Nanobody mutations against a molybdopterin synthase sulfur carrier subunit

The surface this nanobody covers is a largely hydrophobic stretch of strands, bordered by loops and extending into a proline- and glycine-rich C-terminal tail. It belongs to the target, the sulfur carrier subunit of molybdopterin synthase from Flavobacteriaceae. Every structure and outcome here comes from computation, and no affinity has been measured.

Target sequence: MKCNLLLFGIAAEIVGTNELTIDIVKDSNVLGLKKILIDTYVGFKNVDQFAIAVNESYASDETVIEKNDIIAIIPPVSGG

Starting nanobody: EVQLVESGGGLVQAGGSLRLSCAASGSISSIFVMGWYRQAPGKQRVVVASIFSSGSARYSNSVKGRFTISRDNAKNTVYLQMNSLKPEDTAVYYCWLADSSINEYWGQGTQVTVSS

Here is the predicted structure of the unmutated complex.
């Protein structure tokens, strides 16, 4: 299934874009998304320090991601 | 052309309180998230708290239980109530806003100094 990432500050620098559509396994949660980001991008080794929101609500690792969800990844520090 | 104006900073003794305000003005079409960052001398600018229009808020661990973020959507204004202030809270506090197109805007900063 597809979900949409909005990437702020240094998260955008790590990925190379502010917006990204990715495929994830159906019924994945935020923890599963974090694992994909770590496996795909070296800069996300400390992804647990980032805030993750699903549809404008801050989420936990256990939050299930649904089709077409909008996921914001907000770093703990501002990019410069 | 969005402008962010912070107010409410100043000098306060440890244990005291301050309330920061930040008003957004200009061509504001859609606000996604608002919040506060702070920067101490020689350090990175780091998140303090942020809040979505839904009321969903997050706080850095260093301020949880002492600071409260809130917003007035009608006024496009975000507030930071800072209680039980410590000298380590001394920093320039910056208002931050992101719109739905992922444009980020920053205020000029307001100094908060907490003396022992």

Residues are numbered sequentially along each chain, without an antibody numbering scheme. In the starting model, the binder's CDR1 and CDR3 loops lie over target L6 and F8, CDR2 meets target E56, S57 and Y58, and the framework holds the tail at target P76, V77 and S78. Each round mutates the binder and compares it with the baseline, the best design so far.

Round 1. What happens when CDR2 takes the mutations F52W and R58K? Prediction: the design ranks about level with the baseline, which stays. Binder F52 packs against target A53, E56 and Y58. The larger tryptophan keeps these contacts, reaches target A72 and I74, and hydrogen-bonds to target Y58. Lysine, like arginine, lies along target A51 and Y58. Nearby, binder S53 gains a hydrogen bond to target E56 and binder W96 meets target I74, but binder F32 loses target F8 and A72. The gains and losses may cancel.

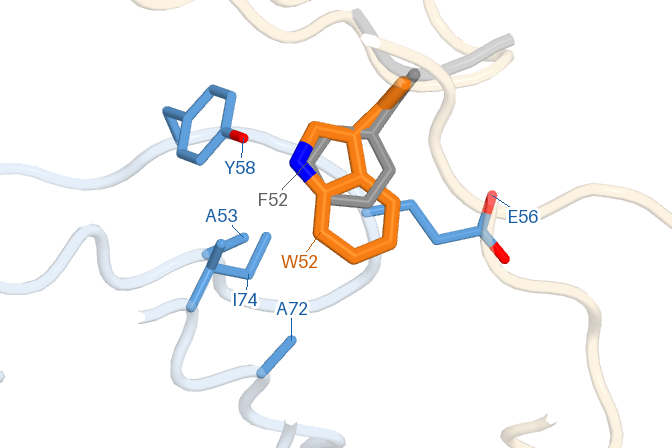
F52W beside target A53, E56, Y58, A72 and I74, with the old side chain in gray, the new one in orange and target residues in blue. In every panel, a dashed line is a polar contact in that particular model; the discussion ignores those that don't recur across predictions.

Round 2. How does I102G in CDR3 fare? Prediction: affinity is essentially unchanged, and the mutation is not kept. The isoleucine rests on target L6, F8 and N18, which glycine only grazes. Binder S53 and W96 pick up the same contacts as in round 1. Either the isoleucine contributes little or these additions make up for its loss.

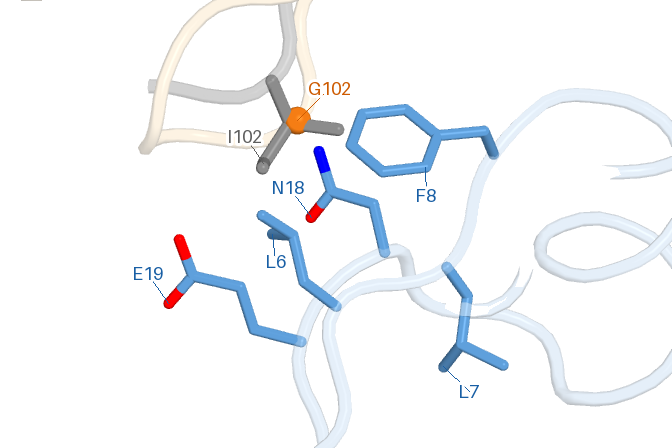
I102G near target L6, F8 and N18.

Round 3. What do S50Y and F52W do together in CDR2? Prediction: the pair strongly destabilizes the complex and is dropped. In the baseline, binder S50 hydrogen-bonds to target Y58 and binder F52 packs against the same ring. The variant has no reliable docking position, so its contacts cannot be read. Two enlarged side chains may crowd this spot, but their effects cannot be separated.

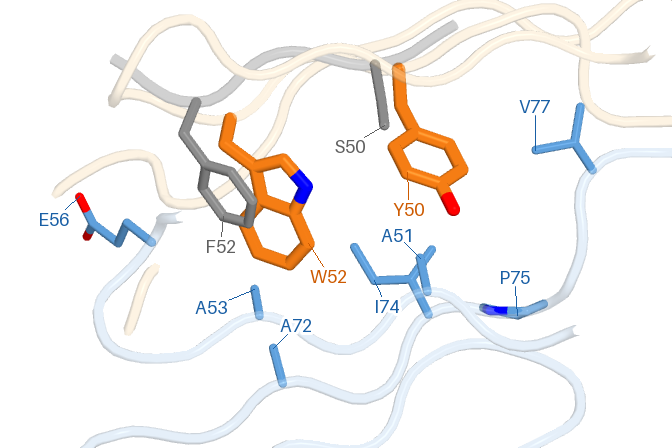
S50Y and F52W among target A51, A53, E56, A72 and I74.

Round 4. What is the effect of R58N in CDR2? Prediction: the design ranks higher and becomes the baseline. Arginine spans target A51 and Y58, whereas the shorter, neutral asparagine touches only the tyrosine. Binder W96 gains target I74, and binder Y37 loses target S78. A less bulky residue may let the surfaces settle differently, though the W96 contact also appears in rounds 1 and 2 without any benefit. The contacts leave the gain largely unexplained.

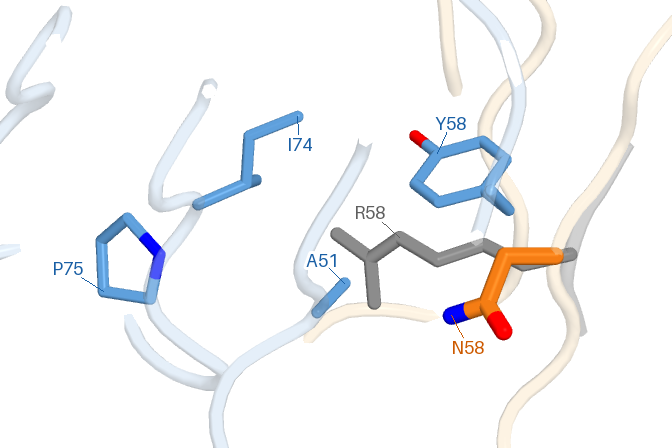
R58N beside target A51 and Y58.

Round 5. How does the complex respond to F52I in CDR2? Prediction: affinity decreases, so phenylalanine stays. Isoleucine keeps target E56 and Y58 but trades target A53 for S57. Binder F32 also slips off target L6, while binder I102 picks up target E19. A branched aliphatic side chain probably fills the space beside target Y58 less well than a flat ring.

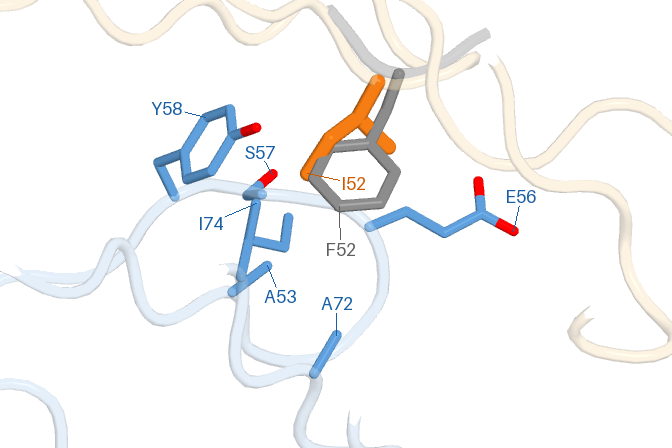
F52I near target A53, E56, S57 and Y58.

Round 6. What does F52W do on its own in the current CDR2? Prediction: the design ranks far lower and is set aside. The phenylalanine's packing on target A53, E56 and Y58 gives way to a model with no dependable binding arrangement. Tryptophan is tolerated in round 1 alongside binder K58, whereas here it accompanies N58, so its effect seems to depend on its neighbors. This also cautions against blaming round 3 on S50Y alone.

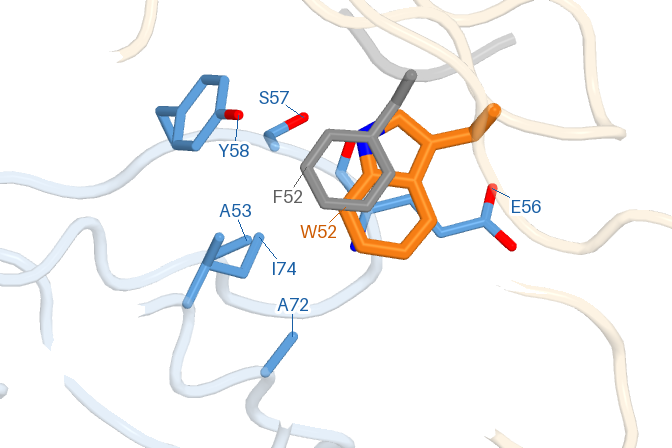
F52W with target A53, E56, Y58, A72 and I74.

Round 7. What comes of S101R in CDR3? Prediction: the ranking hardly moves, and the baseline stands. Neither serine nor arginine makes a lasting contact with the target. The added length and positive charge presumably face solvent, where they have little to act on.

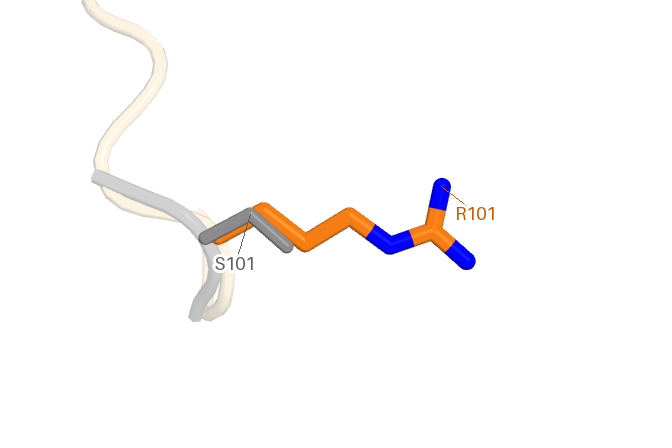
S101R, with no target residue close enough to be drawn.

Round 8. How do A98G and I102G work together in CDR3? Prediction: they boost binding, and both enter the baseline. Binder A98 packs on target F8, which the replacement glycine only brushes. Binder G102 gives up the isoleucine's packing on target L6, F8 and N18, and its backbone now hydrogen-bonds to target N18. Binder V33 in CDR1 gains target F8 and I74. Glycine allows backbone shapes that other residues resist, which may let the loop sit closer. I102G alone is neutral in round 2, but the baseline has since changed, so neither mutation can take sole credit.

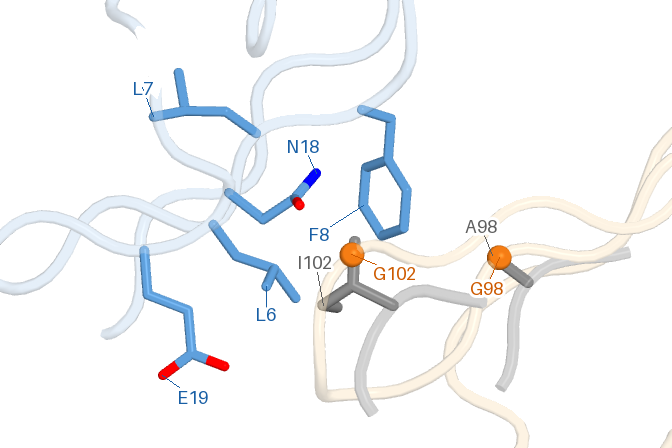
A98G and I102G near target L6, F8 and N18.

Round 9. What follows from V33F in CDR1? Prediction: affinity is much lower, and valine is retained. Both side chains pack on target F8 and I74, so the contacts alone do not explain the drop. One possibility is that valine already fills the available space and a ring strains the fit.

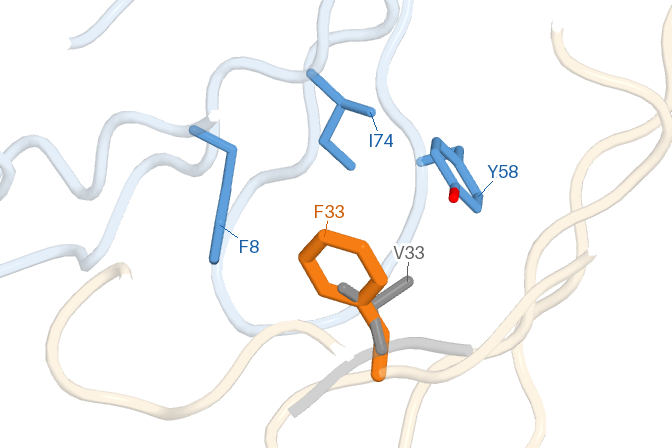
V33F beside target F8, Y58 and I74.

Round 10. Where do S56L in CDR2 and S101T in CDR3 leave the design? Prediction: it ranks far below the baseline, and neither mutation is kept. Binder S56 packs on target S57 and hydrogen-bonds to the backbone of target Y58, while binder S101 only skims target L6, N18 and E19. The variant cannot be placed on the target with confidence. Leucine has no hydroxyl for the hydrogen bond, making it the likelier cause, but threonine could also disturb CDR3.

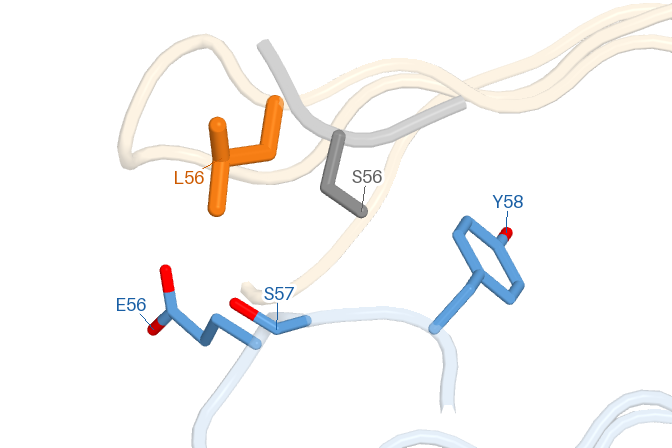
S56L next to target E56, S57 and Y58.

Round 11. What is the result of W96L at the base of CDR3? Prediction: the mutation diminishes binding and is discarded. Tryptophan packs on target F8 and I74, whereas leucine holds no stable contact with the target. Binder V33 loses target I74 as well. Hydrophobic character alone seems insufficient here, since the side chain also needs the reach to cover the patch.

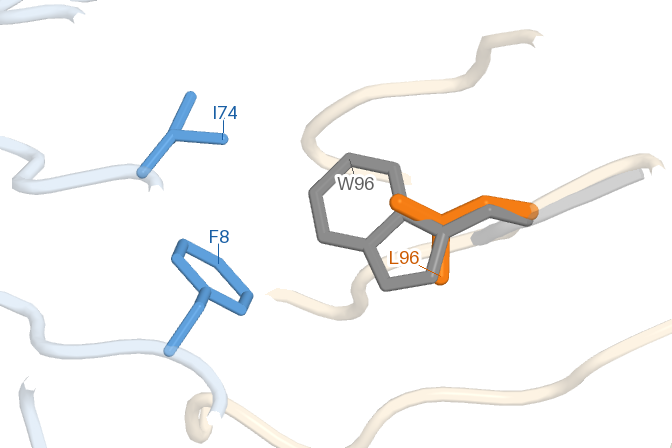
W96L near target F8 and I74.

Round 12. How does F52G in CDR2 compare with the baseline? Prediction: it ranks lower and is not carried forward. Without the ring, packing on target A53, E56 and Y58 shrinks to glancing contact with the last two. Binder F32 loses target F8 and finds target I70, and the backbone of binder S101 hydrogen-bonds to target N18. These adjustments apparently do not compensate for the gap left in CDR2.

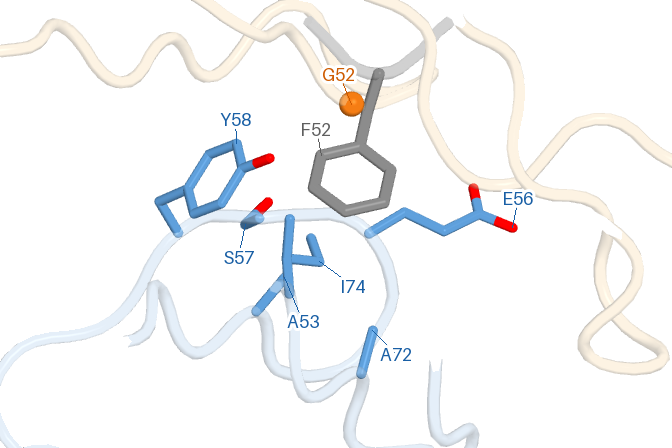
F52G near target A53, E56 and Y58.

Round 13. What about F52Y at the same CDR2 position? Prediction: affinity decreases, leaving the baseline in place. Tyrosine packs on target A53, E56 and Y58 just as phenylalanine does, but binder V33 loses target F8. The added hydroxyl gains no hydrogen bond to the target and may be awkward to bury. An aromatic ring is therefore no guarantee of a good fit.

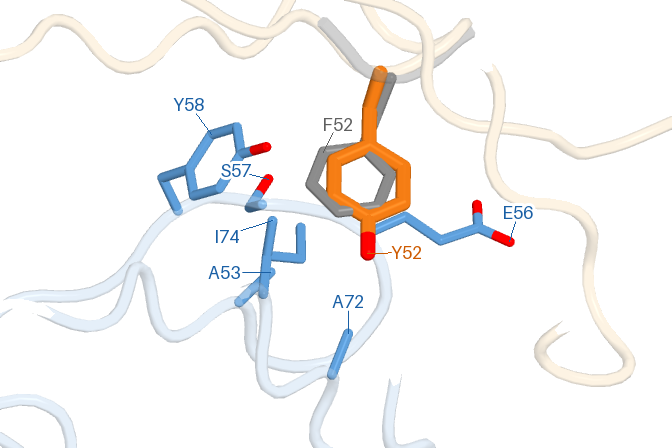
F52Y beside target A53, E56 and Y58.

Round 14. What does S54T do in CDR2? Prediction: it stabilizes the complex and joins the baseline. Threonine preserves the serine's hydrogen bond to the backbone of target E56, and binder F52 now reaches target I74. The extra methyl group may steady the loop while leaving the hydroxyl available.

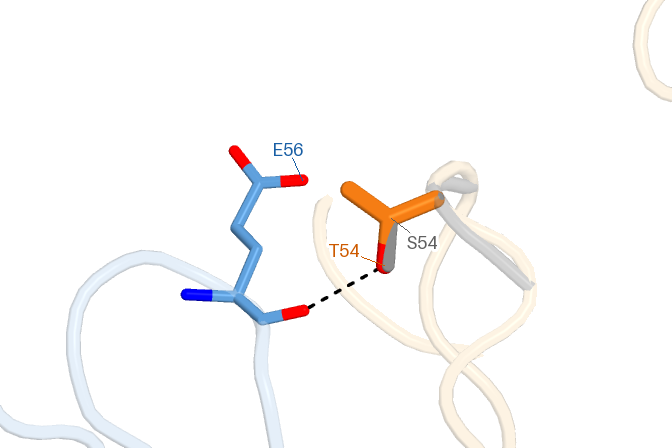
S54T next to target E56.

Round 15. How does F32H in CDR1 combine with F52W, S53R and N58K in CDR2? Prediction: affinity increases, and all four are carried forward. Binder F32 packs on target L6, F8, E56 and A72, whereas histidine only grazes E56. Binder W52 keeps target A53, E56 and Y58 and exchanges target I74 for A72. Binder R53 loses the serine's hydrogen bond to target E56 and makes only faint contact, despite the opposite charges. Binder K58 adds target A51 to the asparagine's contact with Y58, and binder T54 now packs on target E56.

No single mutation can be credited. As in round 1, tryptophan is accommodated when lysine occupies position 58 and residue 32 withdraws from target A72, which suggests that these positions work together.

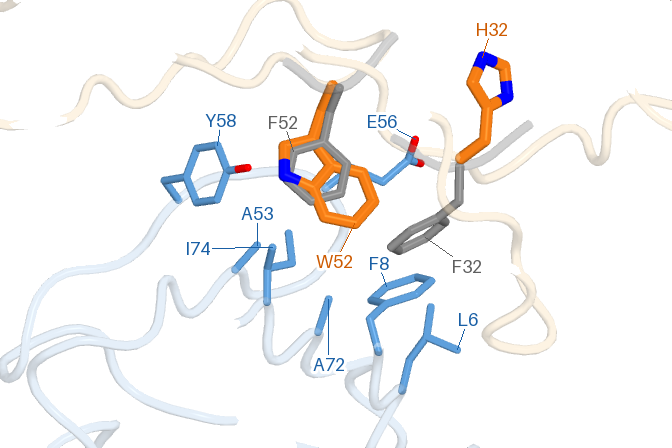
F32H and F52W among target L6, F8, A53, E56, Y58 and A72.

Round 16. What happens with S56L, A57V and K58I in CDR2, plus D99M in CDR3? Prediction: the set greatly diminishes binding and is rejected. In the baseline, binder S56 touches target S57 and hydrogen-bonds to the backbone of target Y58, and binder K58 lies on target A51 and Y58. Binder A57 lightly touches target Y58, as binder D99 does target L6 and F8. With these hydrophobic replacements, no trustworthy arrangement emerges. The shared mutation with round 10 casts suspicion on S56L without isolating it.

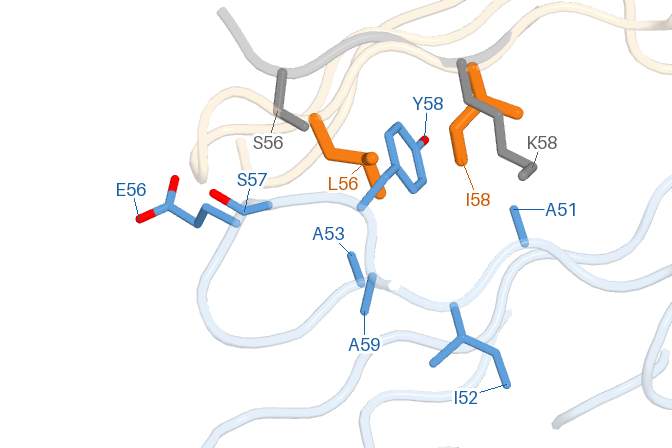
S56L and K58I near target A51, E56, S57 and Y58, with the variant laid onto the earlier design's pose.

Round 17. What is the effect of S100T in CDR3? Prediction: the design ranks much lower, so serine stays. Both residues make only slight contact with target L6 and E19, but the backbone hydrogen bond from binder G102 to target N18 disappears. Threonine branches close to the backbone and may disfavor the loop shape that supports this bond.

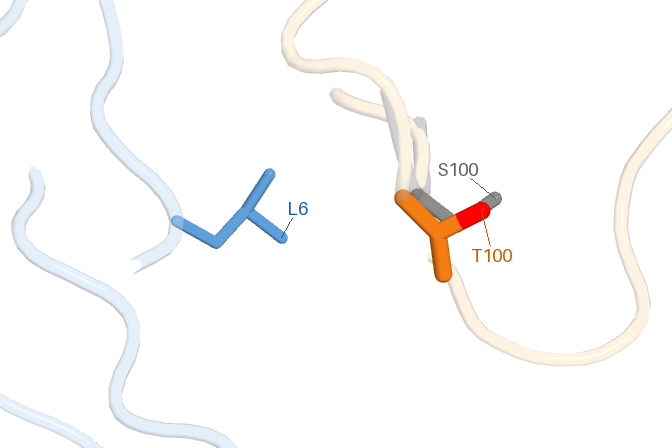
S100T near target L6.

The best design overall comes from round 15 and ranks far above the start, with a confidently modelled interface. Relative to the starting nanobody, it carries F32H, F52W, S53R, S54T, R58K, A98G and I102G.

Final nanobody: EVQLVESGGGLVQAGGSLRLSCAASGSISSIHVMGWYRQAPGKQRVVVASIWRTGSAKYSNSVKGRFTISRDNAKNTVYLQMNSLKPEDTAVYYCWLGDSSGNEYWGQGTQVTVSS

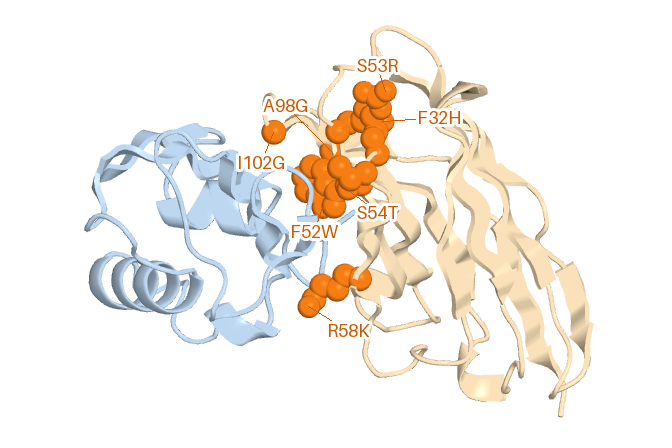
The whole final complex, with the target in pale blue, the binder in pale orange and side chains that differ from the start as orange spheres.

What does this target want from a binder? Over target F8 and I74, the predictions favor a compact valine at binder position 33 and a broad tryptophan at 96. Enlarging the first to phenylalanine or shrinking the second to leucine lowers the rank. In CDR3 they favor the glycine pair at 98 and 102, serine over threonine at 100, and a loop shape that lets the backbone reach target N18.

Around target E56 and Y58, the predictions favor small hydroxyl-bearing residues at binder positions 50, 54 and 56, although only threonine at 54 is supported by a single mutation. Binder position 52 suits phenylalanine, or tryptophan in the company of H32, R53 and K58. Isoleucine, glycine and tyrosine all rank lower there, as does tryptophan added alone with N58. Combinations that put bulky residues at 50 or 56 are best avoided.

Finally, binder Y37, R45, V47 and W106 hold the target's tail, partly through backbone hydrogen bonds to target P76 and S78, while binder E104 packs on target F8 and bonds to the backbone of target G9. These residues contact the target in both the starting and final models, but no round tests them.